Our target is peptide methionine sulfoxide reductase MsrA, an enzyme that repairs proteins by reducing oxidized methionine.

Target sequence: MEKATFAAGCFWGVEAAFREVEGVISTRVGYTGGSTPNPSYKEVCTGRTGHAEAVEITYDPQIISYEEMLKIFWNIHDPTTSNRQGSDIGTQYRSAIFYHDKKQKETALSCFHKLQESGKFKTIVTEIEPVSEFYPAEDYHQQYFEKMGICSSGKCGWK

The binder is a minibinder, a single small chain of 64 residues folded into helices joined by loops.

Starting design: DASFYYRRMLRIMLRILIRRVREAGYDPELIEELKEAFEESGGARDFAEKVVAIFRKHGIEVPQ

This is the structural model for those sequences.
């Protein structure tokens, strides 16, 4: 199993998208790429921690390649805006790839340049950085859309 | 067009939510409210906040 770490805006949405993909084994959402240690969600939302909302993805490289993961990544967000994603404004919503090794770095740079040269986007501003400390977000953020409508005690419903 | 790609994430979110509403047997009016929120939203966080409000209005528990 290998890991990939991406930031592409609201991590509830990014996690949901990747969990639909064959070969993705597990995910967790969190904060990375900034300076504040052990940040809370509230602190990250100030835009002053430098952290991105990110998803750490564990995947089976025999089912899906890192290059295929990158294709999904760039197909689910606008990579042309700095420190925002649509109407979601803040450094926490920036486009970023956090590579786990040299091979991932080389693949990410190669895909970046191919995509930029294709003319599909004007100027791609995706940051390509080495992984740093990944701070898992609070438990209620994990698999958020899968948990909606699930009640404690095993009953879910609406009134 | 870059807007197409960030709206793709919103569309994935909407599809997942509609599937869960149908599987749970909730009122189909909930689906129409979710579609309206999707159309009104400019970002995934924006949309997610509207979804939370809609679910709470209908008495549906969300992660806290």
């Amino acid at each position: 199993m290998e890991k990939a770490t991406f930031a592409a805006g609201c991590f509830w949405g990014v996690e949901a998208a990747f969990r639909e993909v064959e070969g993705v084994i597990s995910t967790r959402v969190g904060y990375t790429g900034g300076s504040t240690p052990n940040p809370s969600y509230k602190e990250v939302c100030t835009g002053r921690t430098g952290h991105a909302e990110a998803v750490e993805i564990t995947y089976d490289p025999q089912i899906i390649s890192y290059e295929e993961m990158l294709k999904i990544f760039w197909n689910i967000h606008d990579p042309t805006t700095s420190n925002r994603q649509g109407s979601d404004i803040g450094t926490q919503y920036r486009s970023a790839i956090f590579y786990h090794d040299k091979k991932q770095k080389e693949t990410a740079l190669s895909c970046f340049h191919k995509l930029q040269e294709s003319g599909k986007f004007k100027t791609i501003v995706t940051e390509i950085e080495p992984v740093s400390e990944f701070y898992p977000a609070e438990d209620y953020h994990q698999q958020y859309f899968e948990k909606m409508g699930i009640c404690s005690s095993g009953k879910c419903g609406w009134k | 067009d870059a807007s197409f790609y960030y709206r793709r994430m919103l569309r994935i979110m909407l599809r997942i939510l509609i599937r869960r509403v149908r599987e749970a047997g909730y009122d189909p009016e909930l689906i129409e409210e979710l579609k309206e929120a999707f159309e009104e939203s400019g970002g995934a966080r924006d949309f997610a906040e509207k979804v939370v409000a809609i679910f709470r209005k209908h008495g549906i528990e969300v992660p806290q």

What does the site offer? Part of it is greasy or aromatic: the target's Trp12, Val14, Ala17, Ile76, Tyr144, Phe145 and Met148. Around these lie charges, with Glu20, Asp78, Asp88 and Glu146 negative and Lys120 and Lys147 positive. The loop at Ser87 and Asp88 also offers hydrogen bonds. The starting design covers the site with its helix 1, its helix 3, the loop leading into helix 3, and its C-terminal tail.

All binding effects and structures described here are computed, not measured in a laboratory.

## Ile12 and Arg45

What happens if we trim a greasy side chain in helix 1, Ile12Val, and exchange a charged one for an aromatic ring at the start of helix 3, Arg45Tyr? This mutant is disfavored by the calculation, so the starting design remains the working design. Val12 still touches the target's Ala17, as Ile12 did. Arg45 reaches the target's Cys10, Tyr41, Asp88 and Tyr93; Tyr45 keeps Cys10 and the backbone hydrogen bond to Asp88. That narrower contact may contribute, but the pair cannot be separated here.

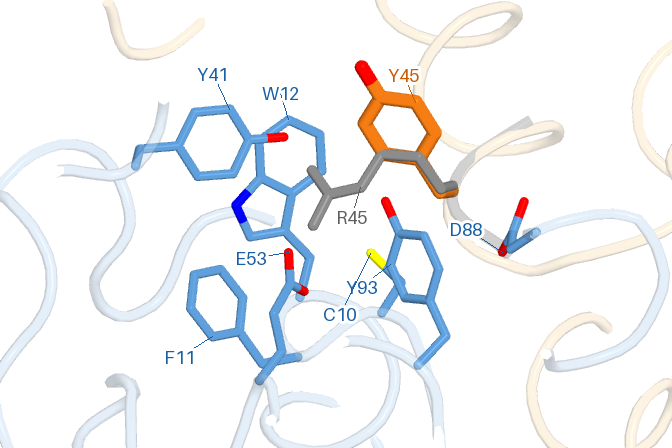
Arg45Tyr, with the old side chain gray, the new one orange, and the target's Cys10, Tyr41, Asp88 and Tyr93 in blue. These views use one predicted model apiece and draw its polar contacts as dashes; the text goes by what most predictions agree on, which may be fewer bonds.

## Tyr26

Does a large aromatic residue in the loop after helix 1 earn its place? Try Tyr26Ala. Predicted affinity hardly moves, and the working design stays as it is. Tyr26 only grazes the target's Gly149, Cys156 and Gly157, and Ala26 has no lasting contact at all. With so little touching before the swap, there is probably little to lose.

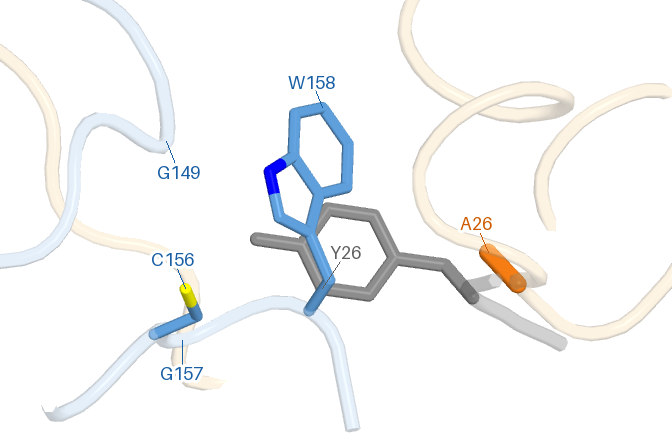
Tyr26Ala beside the target's Gly149, Cys156, Gly157 and Trp158.

## Gly43 and Val62

Asp88 of the target is negative, so why not offer it a positive charge? Take Gly43Lys, in the loop before helix 3, together with Val62Asn in the C-terminal tail. The mutant is predicted to bind far more weakly and is set aside. Lys43 does form a salt bridge with Asp88, and Asn62 still touches the target's Met148. Yet backbone hydrogen bonds vanish: Gly42 and position 43 lose theirs with the target's Ser87, and Ala44 loses its own to Asp88. Perhaps the larger side chain disturbs this close approach, though two swaps came together.

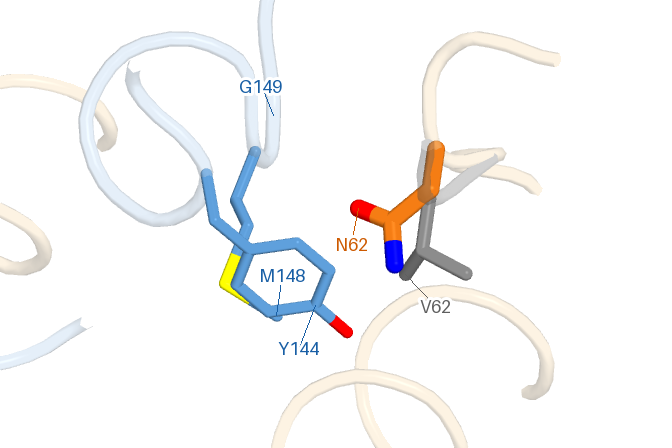
Val62Asn beside the target's Tyr144, Met148 and Gly149.

## Tyr5 and Val51

Now pair a charged swap in helix 1, Tyr5Lys, with a bulky one in helix 3, Val51Tyr. What should we expect? A much weaker binder, by the calculation, and the working design does not change. Tyr5 touches the target's Asn75, His77, Lys120 and Phe121, with hydrogen bonds to His77 and Lys120. Lys5 keeps Asn75 and Phe121 but sits near Lys120, and two positive charges repel, a likely part of the cost. Tyr51 actually widens its contact, from the target's Met148 to Tyr144 and Phe145 as well, so the share of each swap stays open.

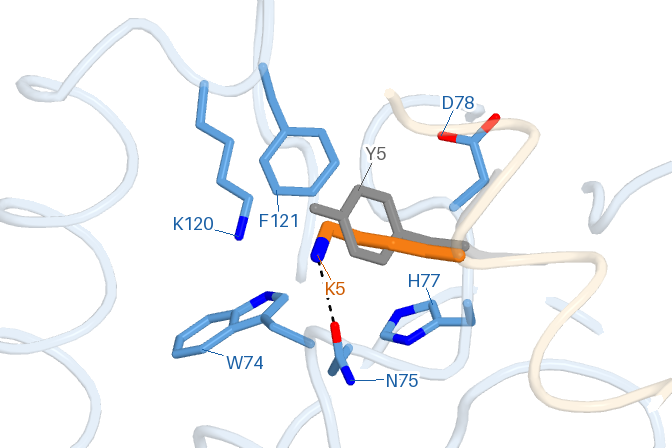
Tyr5Lys beside the target's Asn75, His77, Lys120 and Phe121.

## Gly43 to serine

What if position 43 receives only a small polar side chain, Gly43Ser? The mutant comes out level in the prediction, and is not carried forward. Gly43 has just a backbone hydrogen bond to the target's Ser87. Ser43 bonds to both Ser87 and Asp88 and touches both, but Ala44 and Asp46 lose their backbone bonds to Asp88. Gains and losses may simply offset each other.

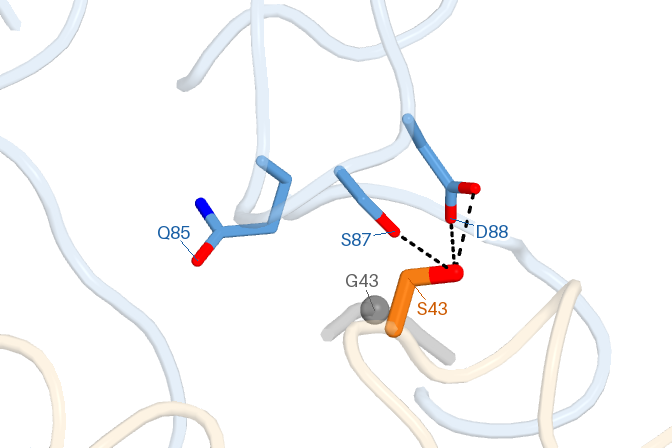
Gly43Ser beside the target's Gln85, Ser87 and Asp88.

## Gly43 and Glu61

And a very large side chain at the same place? Consider Gly43Trp, joined by a charge reversal in the tail, Glu61Lys. Predicted affinity falls steeply, and the working design stands. Trp43 rests against the target's Gln85 and Gly86, but the backbone bonds from Gly42 and position 43 to Ser87, and from Ala44 to Asp88, are gone. Lys61 keeps its backbone pairing with the target's Gly149 while losing touch with Cys151. The bulk at 43 is a plausible culprit, but the pair leaves it unproven.

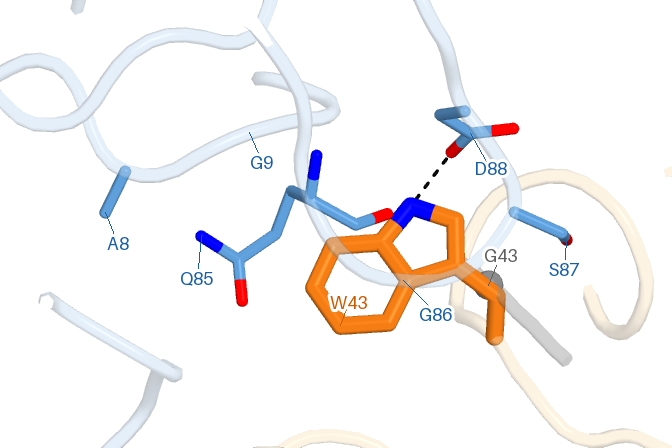
Gly43Trp beside the target's Gln85, Gly86, Ser87 and Asp88.

## Tyr5 and Asp46

Can a smaller ring stand in for tyrosine? The mutant carries Tyr5His in helix 1 and Asp46His in helix 3. The calculation sees no real difference, so neither swap is kept. His5 still touches the target's Asn75, Lys120 and Phe121, retains the backbone pairing with His77, and adds hydrogen bonds to Asn75. His46 makes the same backbone bond to Asp88 that Asp46 made. So much contact survives that an even result is no surprise.

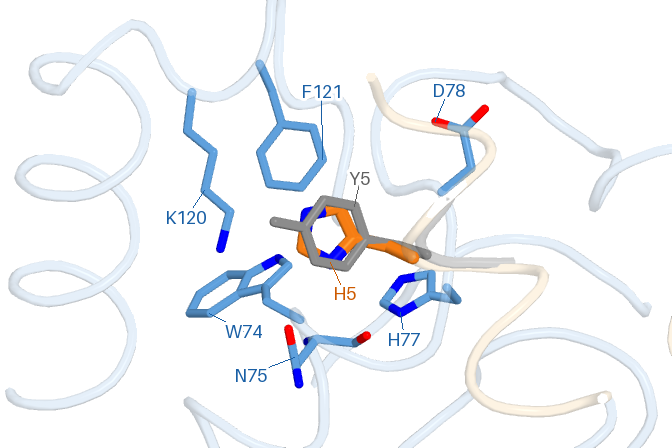
Tyr5His beside the target's Trp74, Asn75, His77, Lys120 and Phe121.

## Arg20

What does the charge near the end of helix 1 do? Reverse it with Arg20Asp. This mutant is expected to be a weaker binder, and the working design is unchanged. Arg20 lies against the target's Glu146, its opposite in charge. Asp20 gives that up and touches Ile150 instead, while Arg45 and Asp46 lose contacts with the target's Asp88. Losing a positive charge beside a negative one is the likeliest reason.

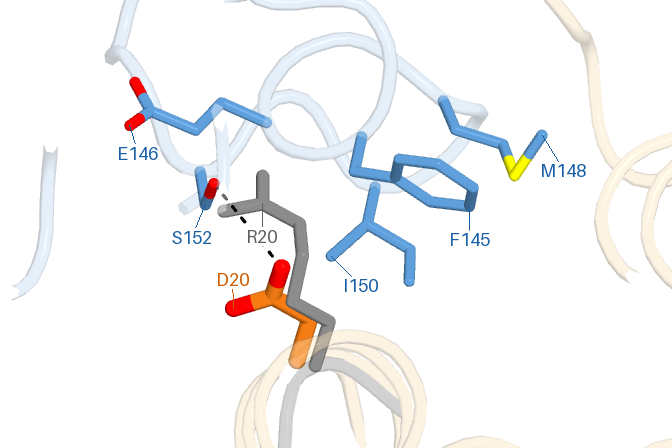
Arg20Asp beside the target's Phe145, Glu146, Met148 and Ile150.

## Tyr26 and Ile60

Would a greasier edge help? Here Tyr26Phe, in the loop after helix 1, meets Ile60Leu, in the C-terminal tail. Neither ahead nor behind: the prediction is about even, and the working design holds. Phe26 settles against the target's Gly149 and Trp158, a firmer contact than Tyr26 had. Leu60 makes only glancing contact with Gly157 and Trp158, much as Ile60 did with Gly149. Extra contact at this rim seems to count for little.

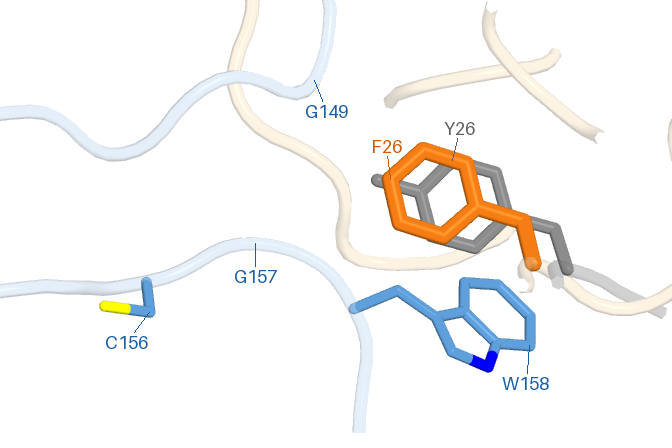
Tyr26Phe beside the target's Gly149, Cys156, Gly157 and Trp158.

## Pro63

Is the proline near the end of the chain replaceable by another greasy residue? Test Pro63Ile. The mutant comes out behind in the prediction and is dropped. Pro63 touches the target's Tyr140, Tyr144, Lys147 and Met148, and its backbone bonds to Tyr144. Ile63 merely brushes Lys147, and the backbone bond is lost. Losing so much contact probably explains the drop; greasiness alone does not seem to make up for it.

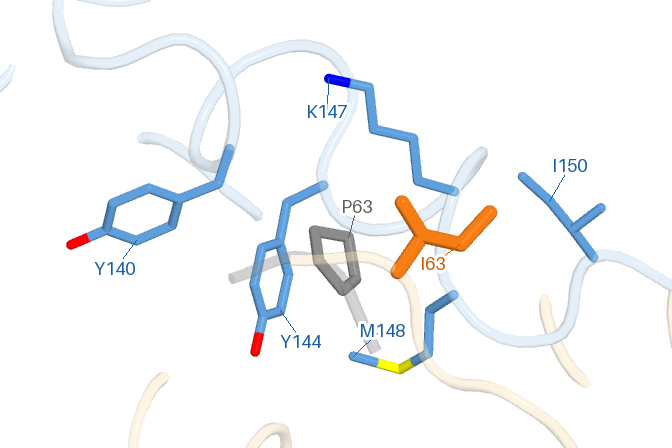
Pro63Ile beside the target's Tyr140, Tyr144, Lys147 and Met148.

## Tyr5 and Met9

Suppose helix 1 takes a small polar side chain at one position and a differently shaped greasy one a turn later: Tyr5Asn with Met9Leu. This mutant is favored by the calculation, and both swaps enter the working design. Asn5 gives up Lys120 but keeps the target's Asn75, His77 and Phe121, and its side chain bonds to the backbone of Trp74 and His77. Leu9 touches the same three residues as Met9: Gly13, Val14 and Ile76. The new hydrogen bonds at position 5 may help, but nothing here divides the credit between the two.

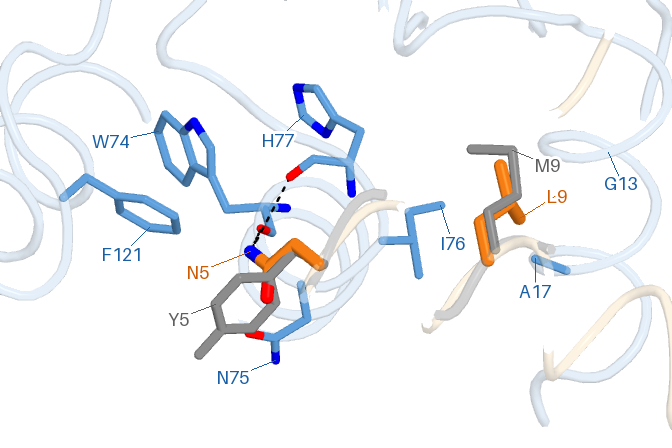
Tyr5Asn and Met9Leu beside the target's Gly13, Trp74, Asn75, Ile76, His77 and Phe121.

## Leu9 and Ile16

How much does the greasy face of helix 1 matter? Make it more polar at two points, Leu9Thr and Ile16Glu. The mutant is predicted to bind far more weakly, and the working design keeps Leu9 and Ile16. Thr9 retains the target's Gly13 but loses Val14 and Ile76. Ile16 touches Ala16 and Glu20; Glu16 holds neither. A smaller, more polar residue at 9 and a negative charge near the target's Glu20 both look unsuitable, though their shares cannot be told apart.

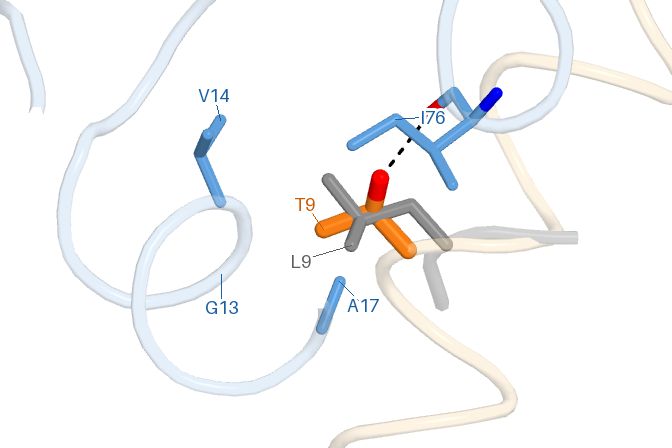
Leu9Thr beside the target's Gly13, Val14, Ala17 and Ile76.

## Tyr6

Can a flexible polar side chain replace an aromatic one in helix 1, next to position 5? Try Tyr6Gln. Predicted affinity rises, and Gln6 joins the working design. Tyr6 had come to touch only the target's Gly86; Gln6 touches His77 and Gln85, both of them polar, which may suit it. Around it, Arg8 gains contact with Asn75 and Asp46 a hydrogen bond to Ser87, while Asn5 loses contact with His77 and Phe121. The credit belongs to this one swap, though the mixed contacts explain it only partly.

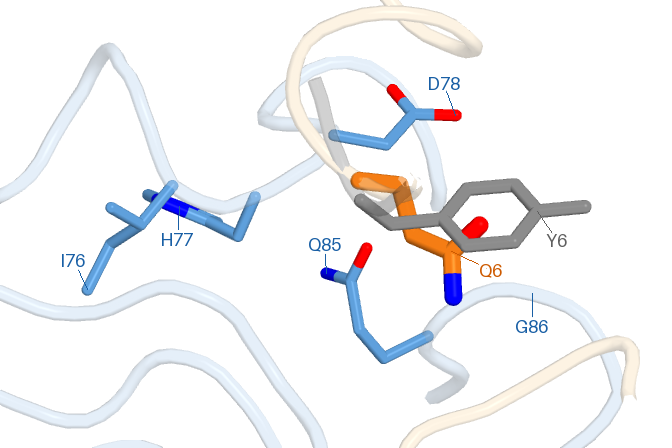
Tyr6Gln beside the target's His77, Asp78, Gln85 and Gly86.

## Arg45 and Pro63

What if aromatic rings go in at both ends of the helix 3 region, Arg45Tyr at its start and Pro63Phe in the tail beyond it? The mutant falls far behind in the prediction, leaving the working design as it was. Tyr45 still touches the target's Cys10 and Asp88, adds Trp12, and loses Tyr93. Phe63 gives up Tyr140, Tyr144, Lys147, Met148 and the backbone bond to Tyr144, touching only Cys156. The wide loss at 63 is the more visible change, and perhaps the costlier.

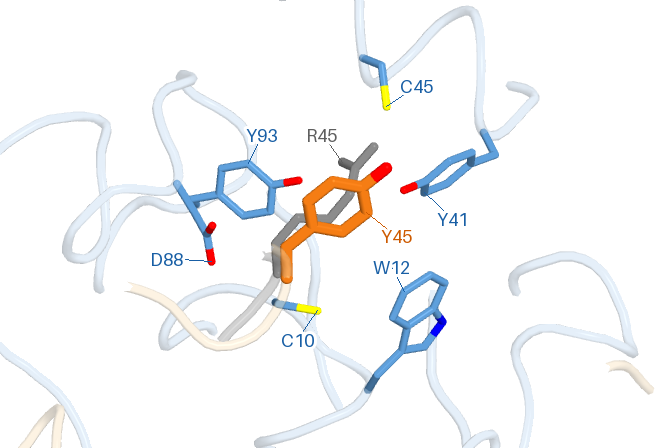
Arg45Tyr beside the target's Cys10, Trp12, Asp88 and Tyr93.

## Ala44

Is there room for a little more grease at the start of helix 3? Ala44Val asks exactly that. The calculation disfavors it, and Ala44 stays. Val44 keeps the backbone bond to the target's Asp88 and even adds contact with Cys10. Elsewhere, Arg8 loses Asn75, Leu9 loses Val14, and Asp46 loses its bond to Ser87. Added bulk may fit poorly here, but the contacts give only a partial account.

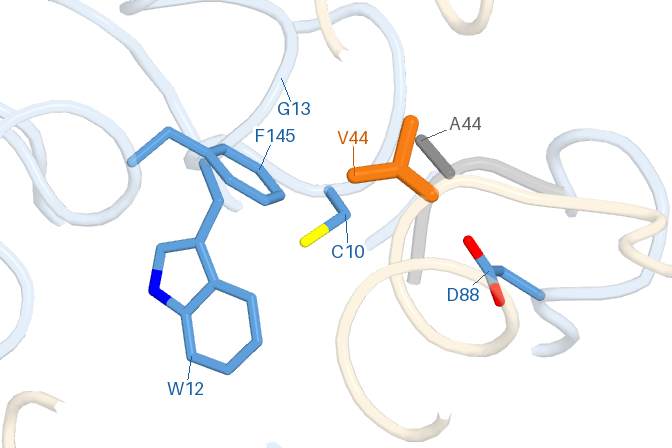
Ala44Val beside the target's Cys10, Trp12, Gly13 and Asp88.

## Ala2 and Leu9

Swap size in at one end of helix 1 and polarity in further along: Ala2Leu with Leu9Gln. Where does that lead? To a much weaker predicted binder, so neither is retained. Ala2 touches the target's Asp78 and Phe121, whereas Leu2 has only a faint contact with Gly86. Gln9 keeps Gly13 and Ile76 and bonds to the backbone of Ile76, but loses Val14. A polar side chain probably sits poorly among greasy neighbors, yet Leu2 may share the blame.

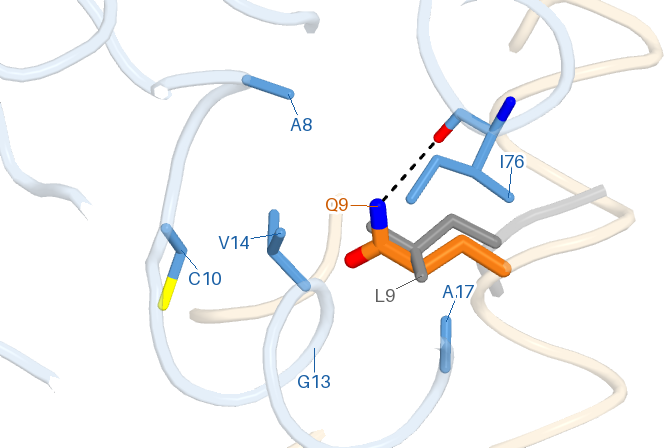
Leu9Gln beside the target's Gly13, Val14, Ala17 and Ile76.

## Arg45 to phenylalanine

Must position 45 be charged? Arg45Phe, on its own, puts the matter plainly. Predicted affinity stays about where it was, and the working design keeps arginine. Phe45 touches the same target residues, Cys10, Asp88 and Tyr93, and preserves the backbone bond to Asp88; only the side chain's hydrogen bond to Tyr93 disappears. Similar contact, similar result, it seems.

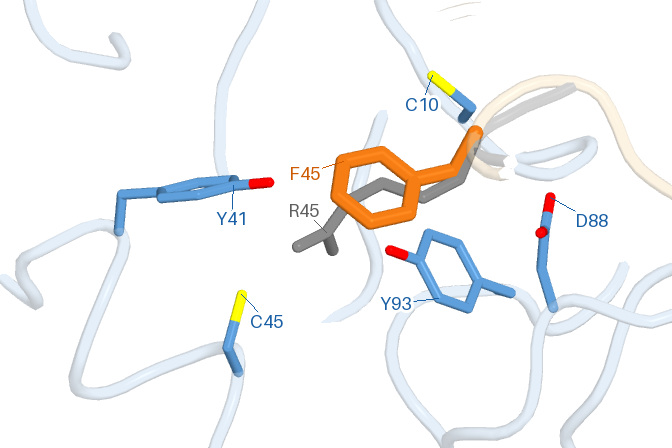
Arg45Phe beside the target's Cys10, Asp88 and Tyr93.

## Where the design ends up

Which design stands at the end? The one carrying Tyr5Asn, Tyr6Gln and Met9Leu, predicted to bind far more tightly than the starting design.

Final design: DASFNQRRLLRIMLRILIRRVREAGYDPELIEELKEAFEESGGARDFAEKVVAIFRKHGIEVPQ

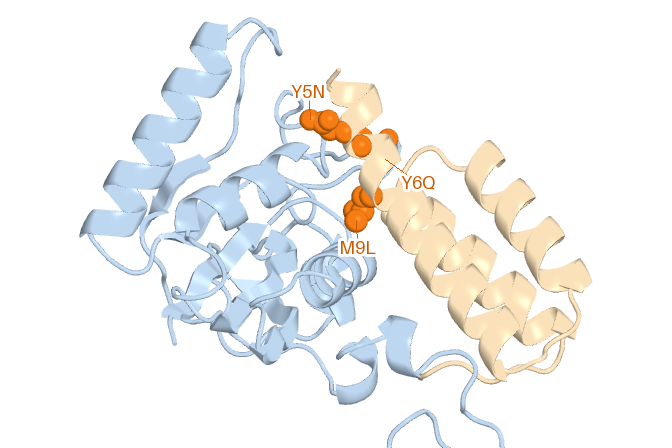
The whole final complex, with the target pale blue, the binder pale orange, and the side chains changed from the start, at positions 5, 6 and 9, as orange spheres.

## What this target wants from a binder

So what do the predictions favor? Along helix 1, a greasy residue at position 9, against the target's Gly13, Val14 and Ile76: leucine is in the final design, while threonine and glutamine fall far behind, each alongside a second swap. Ile16 belongs to the same face, and glutamate there is best avoided, with the same caution. Near the target's Asn75 and His77, polar side chains do well: glutamine at 6 wins by itself, and asparagine at 5 wins together with Met9Leu. Lysine at 5, close to the target's Lys120, is a poor bet, though it too was tested in a pair. At 20, a positive charge facing Glu146 is favored over a negative one.

Where the binder meets Ser87 and Asp88, the predictions favor staying small. Glycine and serine are equivalent at 43, while the mutants with lysine or tryptophan there do badly, each with a partner swap. Alanine at 44 is preferred to valine. Position 45 does not seem to need a charge: phenylalanine matches arginine, while tyrosine appears only in losing pairs.

In the tail, keep Pro63, whose contacts with Tyr140, Tyr144, Lys147 and Met148 neither isoleucine nor phenylalanine reproduces. Position 26 looked tolerant when tested, before the later changes to helix 1. Helix 3 also leans on the target through Ala48, Val51, Val52 and Phe55, but no swap tests any of these alone, so their importance remains an open question.